# Mutating a minibinder against an Asn/Gln amidotransferase domain-containing protein

The target was an Asn/Gln amidotransferase domain-containing protein from Chloroflexota, or possibly one domain of it.

Target sequence: MERFVEIGKAHNLSKSEIAKLGSNWLLGESSRIINASNIDFTDFALRVSPERLARLTDLLVKGSITGTTAKPVLEEMYRTGQGAEDIINRQGLSQISDQEALEAEVVAVISSNHKAVADYKAGKTEALKFLVGQVMRATKGRANPGLVSELLKGKLEGQ

Starting binder sequence: SKMYNNAMNELRKIMKEFEKNLDDVKVLKKLIKKLEKIYKKFSNKLKALEKALKKDPGSKKLQKQILEVQYIMVNARAIKQLVERVKVMAENS

A model of the two together, with the target as the first chain:
């Protein structure tokens, strides 16, 4: 068993989330950028070579970055002609794997959103989606949403 | 181009079937084989285009077709990796 099963489990991606990477990222994002910029495919491909797209895609499939983070990285690759790894390293866009750092963000969001916390504790489970969104915003899309949801549940229910 | 759009539409159809069959190992194996066929088809086309470009190195049409084929191949390989991960997850359930 190679690292693929370990990576999937370590990043808490469901089968559905893995499939969404394909439909949202691989098949949509380059077309979206081309359409938004009114540019020809060849001009896009000269700035984002097939090799550079392959490298960004590998990082996403491995779980080294999130789909939310991969979108602005691709846009920057097109804008600058730089490779994905250079952009990720320079901007600190690697997926947050340090559980302590993520827990700190979850705690901060809980502390800053008293109404949603109260709503969740009162049984309004839709408040959890709002809190997840706040953590995703605070982490600039670098956090795994499934892990964020689990941490929020743990913190709010274990009180 | 029409070649690129047709290939990407085929990949989108494969993705739709993948999304509907996340727990069906038999379907996932079939999709992996389809993706391997697509990759091989365009790998062969890439070799032919590269030979043609050597005979006409300034051809912008050939240069564009090569880039398109390479993009198709990158997407087919990436989608295959995703389907393989889900297949392993389904086998271990």
């Amino acid at each position: 068993m190679e690292r693929f099963v370990e990576i999937g489990k370590a990043h808490n991606l469901s089968k559905s989330e893995i499939a969404k990477l394909g439909s949202n990222w691989l098949l949509g994002e380059s077309s979206r950028i081309i359409n938004a910029s009114n540019i020809d495919f060849t001009d896009f491909a000269l700035r984002v070579s097939p090799e550079r797209l392959a490298r960004l895609t590998d990082l996403l499939v491995k779980g080294s970055i999130t789909g939310t983070t991969a979108k602005p990285v691709l846009e920057e690759m097109y804008r600058t002609g730089q490779g994905a790894e250079d952009i990720i390293n320079r901007q600190g866009l690697s997926q947050i794997s340090d559980q302590e750092a993520l827990e700190a963000e979850v705690v901060a969001v809980i502390s800053s959103n008293h109404k949603a916390v109260a709503d969740y504790k009162a049984g309004k489970t839709e408040a959890l989606k709002f809190l997840v969104g706040q953590v995703m915003r605070a982490t600039k899309g670098r956090a795994n949403p499934g892990l964020v949801s689990e941490l929020l549940k743990g913190k709010l229910e274990g009180q | 181009s029409k070649m690129y759009n047709n290939a990407m539409n085929e990949l989108r159809k494969i993705m739709k079937e993948f999304e509907k069959n996340l727990d069906d190992v038999k379907v996932l194996k079939k999709l992996i084989k389809k993706l391997e066929k697509i990759y091989k088809k365009f790998s062969n086309k890439l070799k032919a285009l590269e030979k043609a470009l050597k005979k006409d190195p300034g051809s912008k049409k050939l240069q564009k077709q090569i880039l398109e084929v390479q993009y198709i191949m990158v997407n087919a390989r990436a989608i295959k990796q995703l389907v393989e991960r889900v297949k392993v997850m389904a086998e271990n359930s």

All structures and effects on binding described here were computed, and none was tested by experiment.

## Round 1: Arg85→Trp

Binder Arg85, in helix 3, lay against target Ile18 and hydrogen-bonded to the backbone of target Val61. Its mutation to tryptophan was predicted to be neutral, and the parent was kept. The ring touched target Ile7 and Ile18, so new nonpolar contact may have offset the lost hydrogen bond and some lost packing nearby.

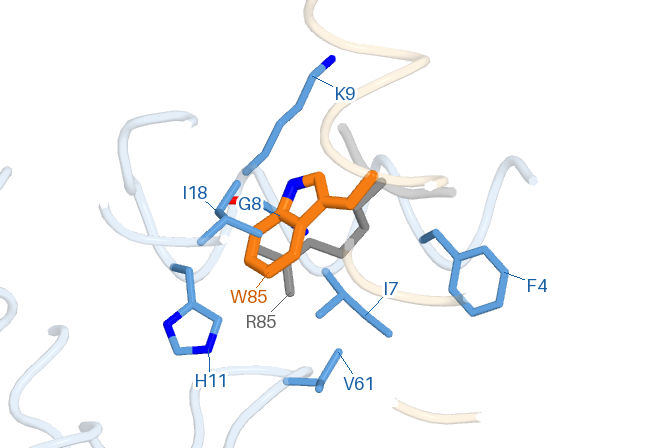
Arg85→Trp near target Ile7, Ile18 and Val61, with the old side chain gray, the new one orange and target residues blue. Only one of the repeated predictions is pictured each time, with dashes for its possible hydrogen bonds; the text counts only contacts that most of the models share.

## Round 2: Glu19→Ala

In binder helix 1, Glu19 formed a hydrogen bond with target Ser23. The alanine variant ranked level with the parent and was set aside. Ala19 only grazed the target's own Ala19, suggesting that the missing bond had contributed little, as is common when water competes for the same polar groups.

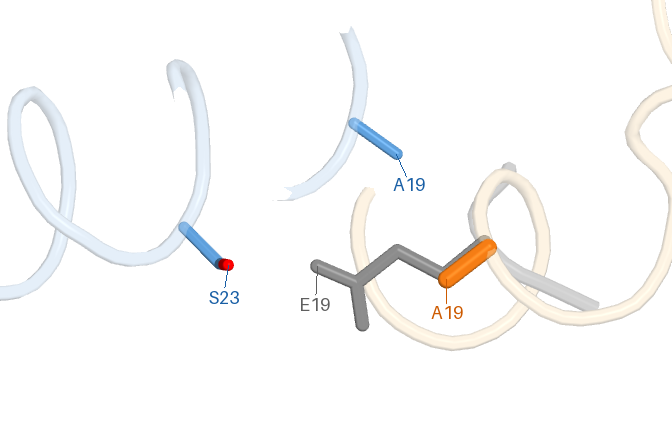
Glu19→Ala beside target Ala19 and Ser23.

## Round 3: Asn92→Ala

Asn92 sat in a loop at the binder's C-terminal end, without lasting target contact. Alanine made no appreciable difference to the ranking, so the parent stayed. It did not engage the target either, which probably explained the result.

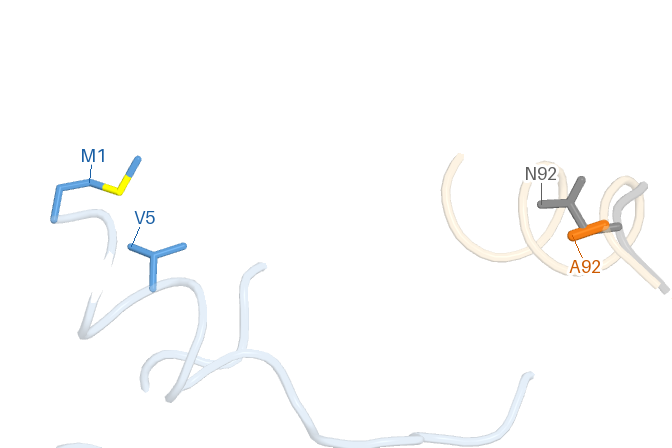
Asn92→Ala, shown with target Met1 and Val5.

## Round 4: Leu82→Lys

Leu82, in binder helix 3, nestled among target Ile18, Leu21 and Val61. Lysine was predicted to be deleterious and was rejected. It made no persistent target contact, and helix 1 suffered too: binder Met15 lost target Ala19 and Gly22, and binder Glu19 lost its hydrogen bond. Burying a charge among aliphatic side chains is costly, which likely unsettled the wider interface.

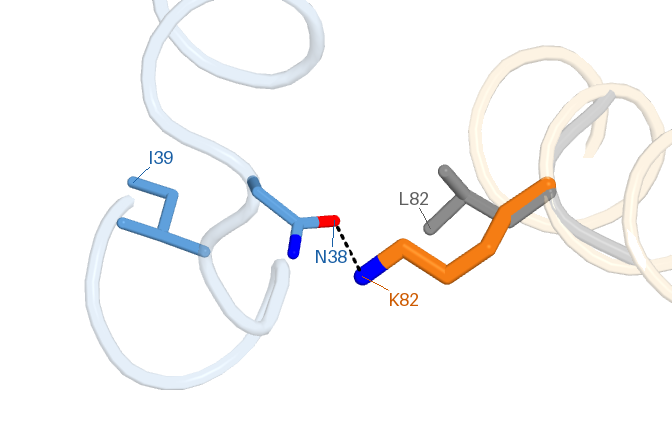
Leu82→Lys with target Asn38 and Ile39, the parent binder superimposed on the new pose.

## Round 5: Ala78→Glu

Binder Ala78, in helix 3, touched target Leu26 and Thr57. With glutamate the design ranked about the same, and alanine was retained. Glu78 met target Leu26 and Ala54 but lay near the like-charged target Asp58. Elsewhere, some packing with target Pro50 and Leu53 disappeared, while binder Arg77 gained a salt bridge to target Glu51. Gains and losses may have cancelled.

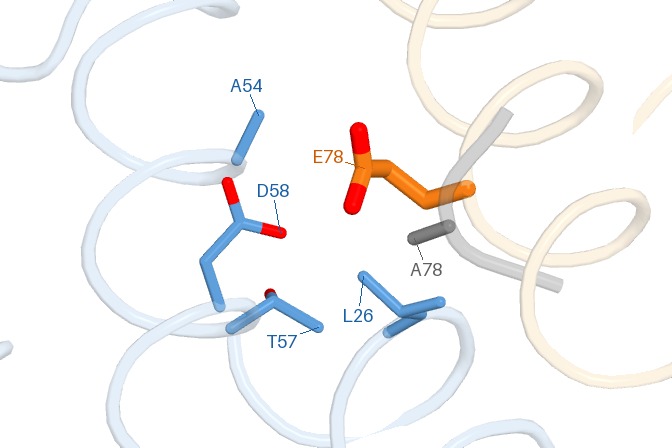
Ala78→Glu among target Leu26, Ala54, Thr57 and Asp58.

## Round 6: Tyr71→Arg

From binder helix 3, Tyr71 contacted target Phe41, Phe44, Ala45, Ser49, Pro50 and Leu53, and hydrogen-bonded to the backbone of target Val48. The arginine variant ranked lower and was dropped. Arg71 merely brushed target Phe41, and binder Arg12 lost its hydrogen bond to the backbone of target Leu27. A flexible, charged chain apparently could not replace an aromatic ring in this largely hydrophobic pocket.

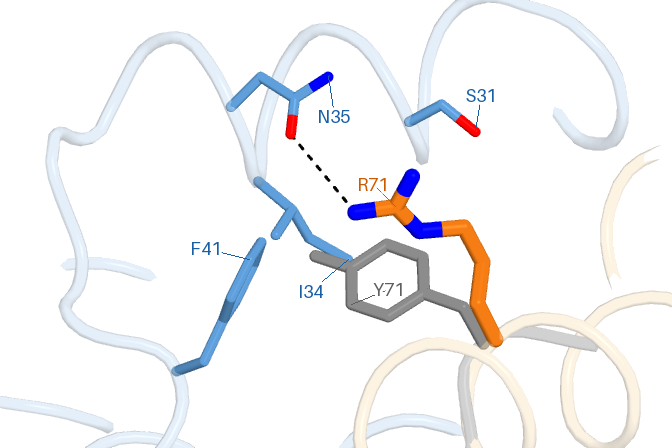
Tyr71→Arg with target Ser31, Ile34, Asn35 and Phe41, the parent binder overlaid on the new pose.

## Round 7: Leu67→Lys

Binder Leu67, a turn earlier in helix 3, rested on target Ala45 and Pro50. Lysine lowered the ranking, so the parent stood. Lys67 kept target Ala45 but lost Pro50, plausibly because an unbranched chain with a charged tip covered this nonpolar surface poorly.

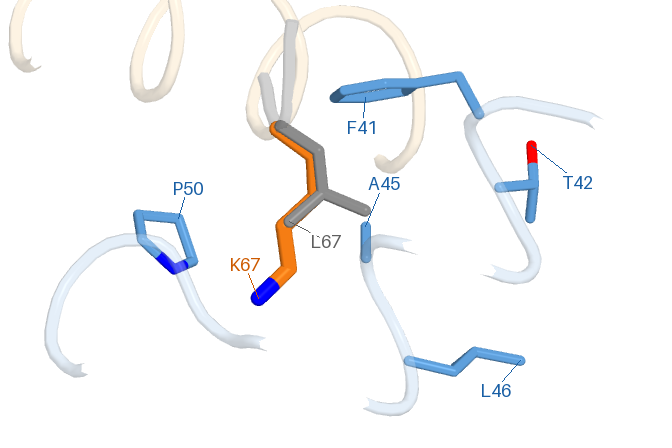
Leu67→Lys facing target Phe41, Ala45 and Pro50.

## Round 8: Asn75→Phe

Asn75, in binder helix 3, made only glancing contact with target Leu26. Phenylalanine was predicted to be beneficial, and this design became the parent. The ring reached target Leu26, Ile34 and Leu53, although binder Arg12 lost its bond to the backbone of target Leu27. The likely gain came from covering a hydrophobic patch that the small, polar asparagine had left unfilled.

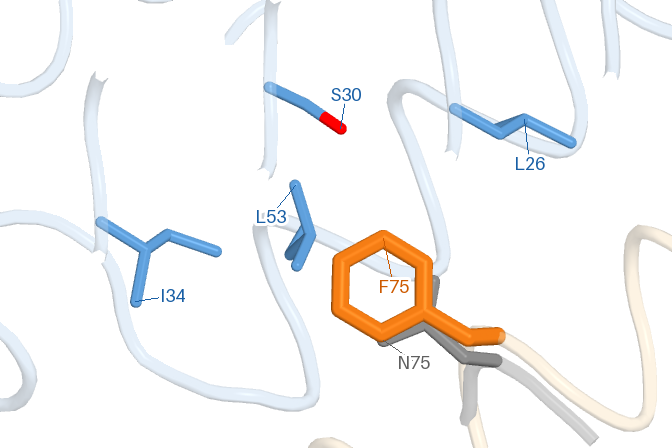
Asn75→Phe with target Leu26, Ser30, Ile34 and Leu53.

## Round 9: Glu19→Ser

In the Phe75 parent, binder Glu19 still hydrogen-bonded to target Ser23. Serine was neutral in the prediction and was not adopted. Like alanine before it, it gave up the bond and only skimmed target Ala19, again implying that this polar contact was dispensable.

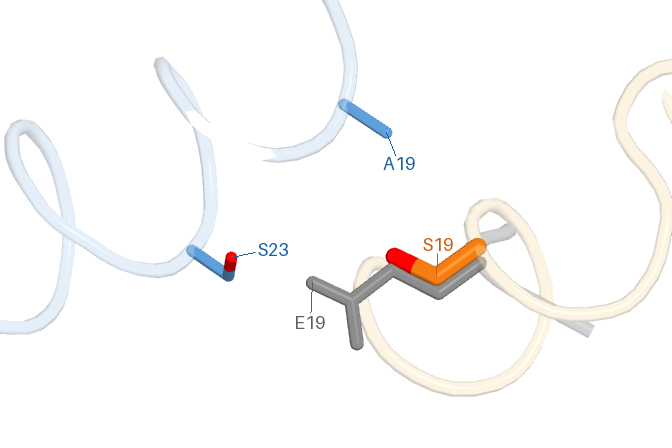
Glu19→Ser beside target Ala19 and Ser23.

## Round 10: Gln70→Met

Gln70, in binder helix 3, leaned against target Pro50. Methionine left the ranking essentially unchanged, and glutamine stayed. Met70 touched the same proline and nothing more, so its greater hydrophobicity probably found little use. New contacts elsewhere, from binder Leu11 to target Leu27 and binder Phe75 to target Ser30, brought no evident advantage.

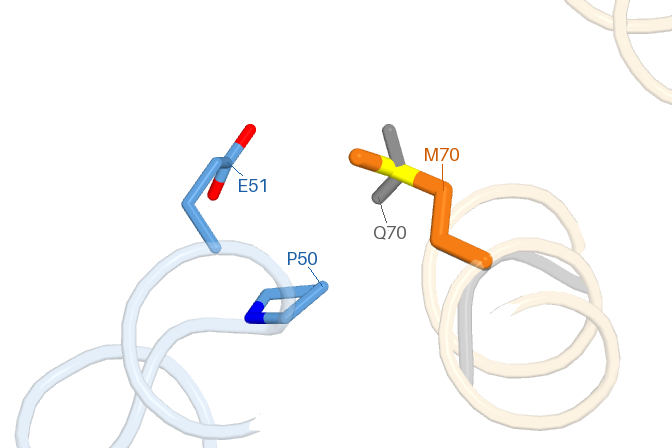
Gln70→Met next to target Pro50 and Glu51.

## Round 11: Glu84→Met

Although in helix 3, binder Glu84 had no consistent partner on the target. The methionine variant ranked alongside the parent and was not carried forward. Met84 found no partner either, so presumably it had no target surface to bury.

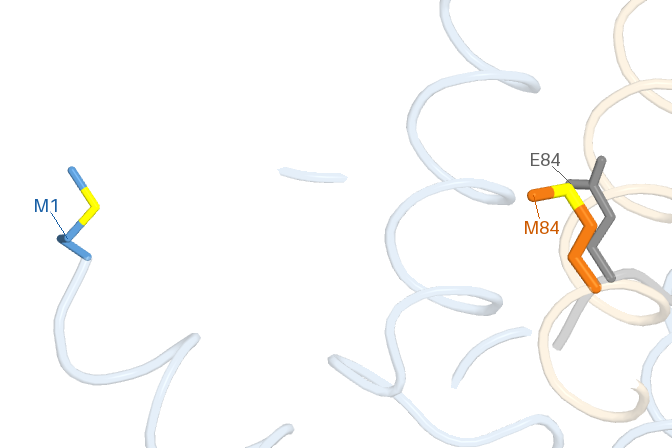
Glu84→Met, shown with target Met1.

## Round 12: Arg85→Trp

This mutation was repeated on the Phe75 parent, where binder Arg85 still touched target Ile18 and bonded to the backbone of target Val61. This time it was predicted to be deleterious, and arginine remained. As in round 1, tryptophan contacted target Ile7 and Ile18 and lost the hydrogen bond, so the contacts did not explain the different outcome. Tolerance in one parent did not guarantee tolerance in another.

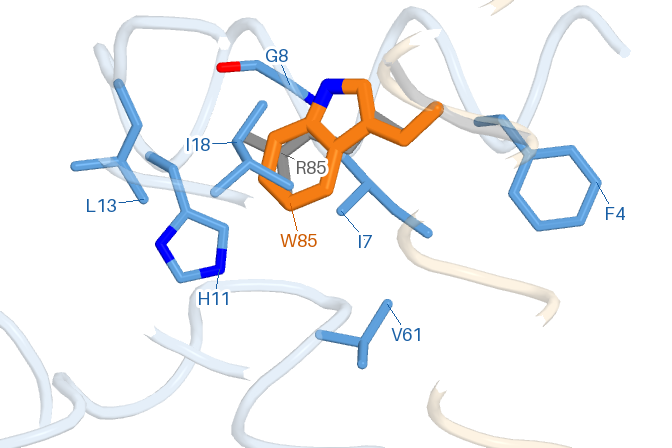
Arg85→Trp near target Ile7, Leu13, Ile18 and Val61.

## Round 13: Arg12→Gln

Binder Arg12, in helix 1, lay along target Leu27 and, in this parent, hydrogen-bonded to target Ser31. The predicted effect of glutamine was neutral, leaving the parent in place. Gln12 preserved the leucine contact without the hydrogen bond, which suggested that the bond mattered little.

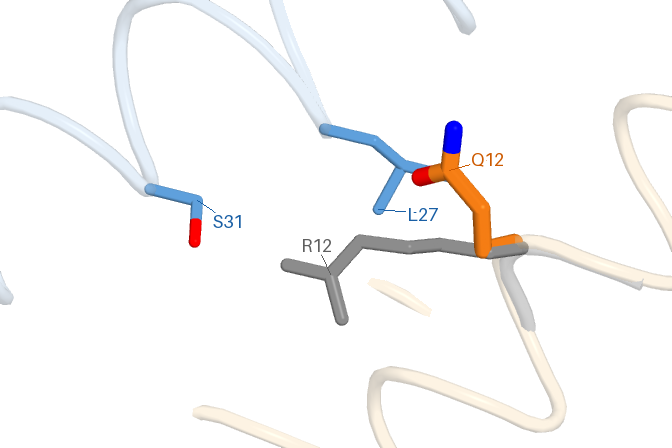
Arg12→Gln beside target Leu27 and Ser31.

## Round 14: Leu67→Phe

Binder Leu67 still contacted target Ala45 and Pro50. With phenylalanine the design ranked higher and became the parent, now carrying both Phe67 and Phe75. The ring kept both contacts and added target Phe41, Thr42 and Leu46. Nearby, binder Tyr71 gained target Ile34 and lost target Ser49. A broad aromatic face probably covered this mostly nonpolar surface more completely than leucine could.

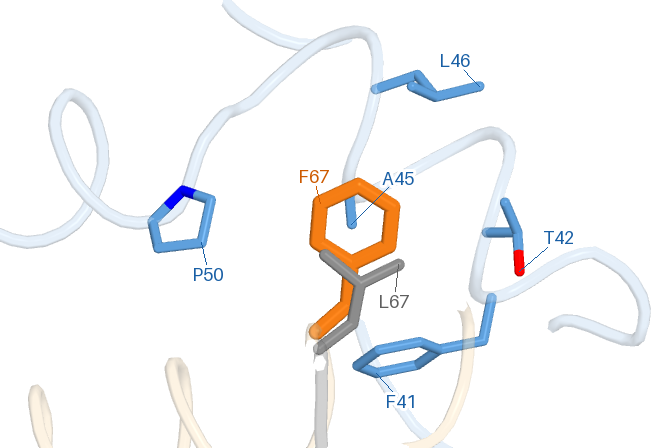
Leu67→Phe with target Phe41, Thr42, Ala45, Leu46 and Pro50.

## Round 15: Val74→Tyr

Val74, in binder helix 3, sat against target Leu53 and Ala54. Tyrosine was predicted to be strongly deleterious and was discarded. It touched target Pro50, Glu51 and Ala54 but no longer Leu53. Binder Leu11, Arg12 and Tyr71 also lost their respective contacts with target Leu27, Ser31 and Ile34. The ring was probably too large for the space and disturbed the seating of both binder helices.

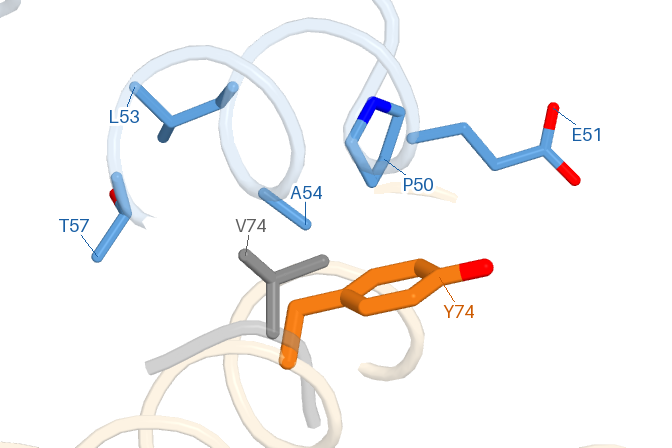
Val74→Tyr among target Pro50, Glu51, Leu53 and Ala54.

## Round 16: Phe67→Val

Binder Phe67 spanned target Phe41, Thr42, Ala45, Leu46 and Pro50. The valine variant ranked lower, so phenylalanine was kept. Val67 reached only target Phe41 and Ala45. Taken with the lysine and leucine versions, this suggested that the position needed reach as well as hydrophobicity.

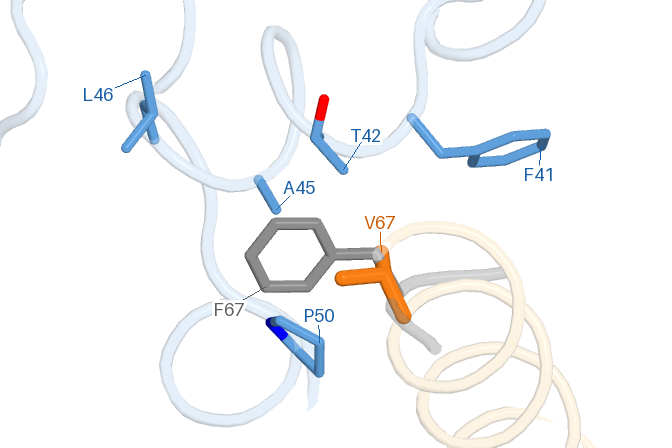
Phe67→Val with target Phe41, Thr42, Ala45, Leu46 and Pro50.

## The final design

The best design was the one from round 14, carrying Asn75→Phe and Leu67→Phe. It ranked far higher than the starting binder, and its interface was predicted with confidence.

Final binder sequence: SKMYNNAMNELRKIMKEFEKNLDDVKVLKKLIKKLEKIYKKFSNKLKALEKALKKDPGSKKLQKQIFEVQYIMVFARAIKQLVERVKVMAENS

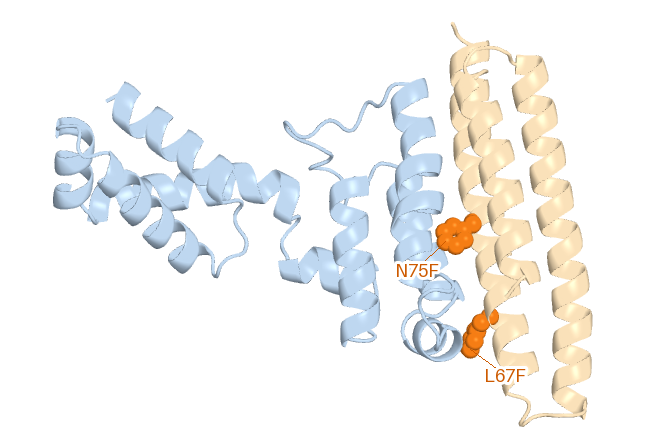
The final complex, with the target pale blue, the binder pale orange and the side chains from Leu67→Phe and Asn75→Phe as orange spheres.

## What this target wanted from a binder

The predictions favored an aromatic stripe on successive turns of binder helix 3. Phe67 covered the surface around target Ala45 and Pro50. Tyr71 lodged among target Phe41, Phe44 and Leu53 while hydrogen-bonding to the target backbone, and Phe75 met target Leu26 and Leu53.

Beside that stripe, the models preferred a compact valine at binder position 74 and an aliphatic leucine at 82, facing target Ile18, Leu21 and Val61. Arginine was the safer choice at binder position 85. In helix 1, binder Met15 lay across target Ala19, Gly22, Ser23 and Leu27, though no mutation tested its importance.

The predictions argued against positive charge at binder positions 67, 71 and 82, a small side chain at 67 and, most strongly, a bulky ring at 74. They were largely indifferent to the substitutions tried at 12, 19, 70, 78, 84 and 92. Overall, they favored added hydrophobic bulk where it faced nonpolar target surface and had room to fit.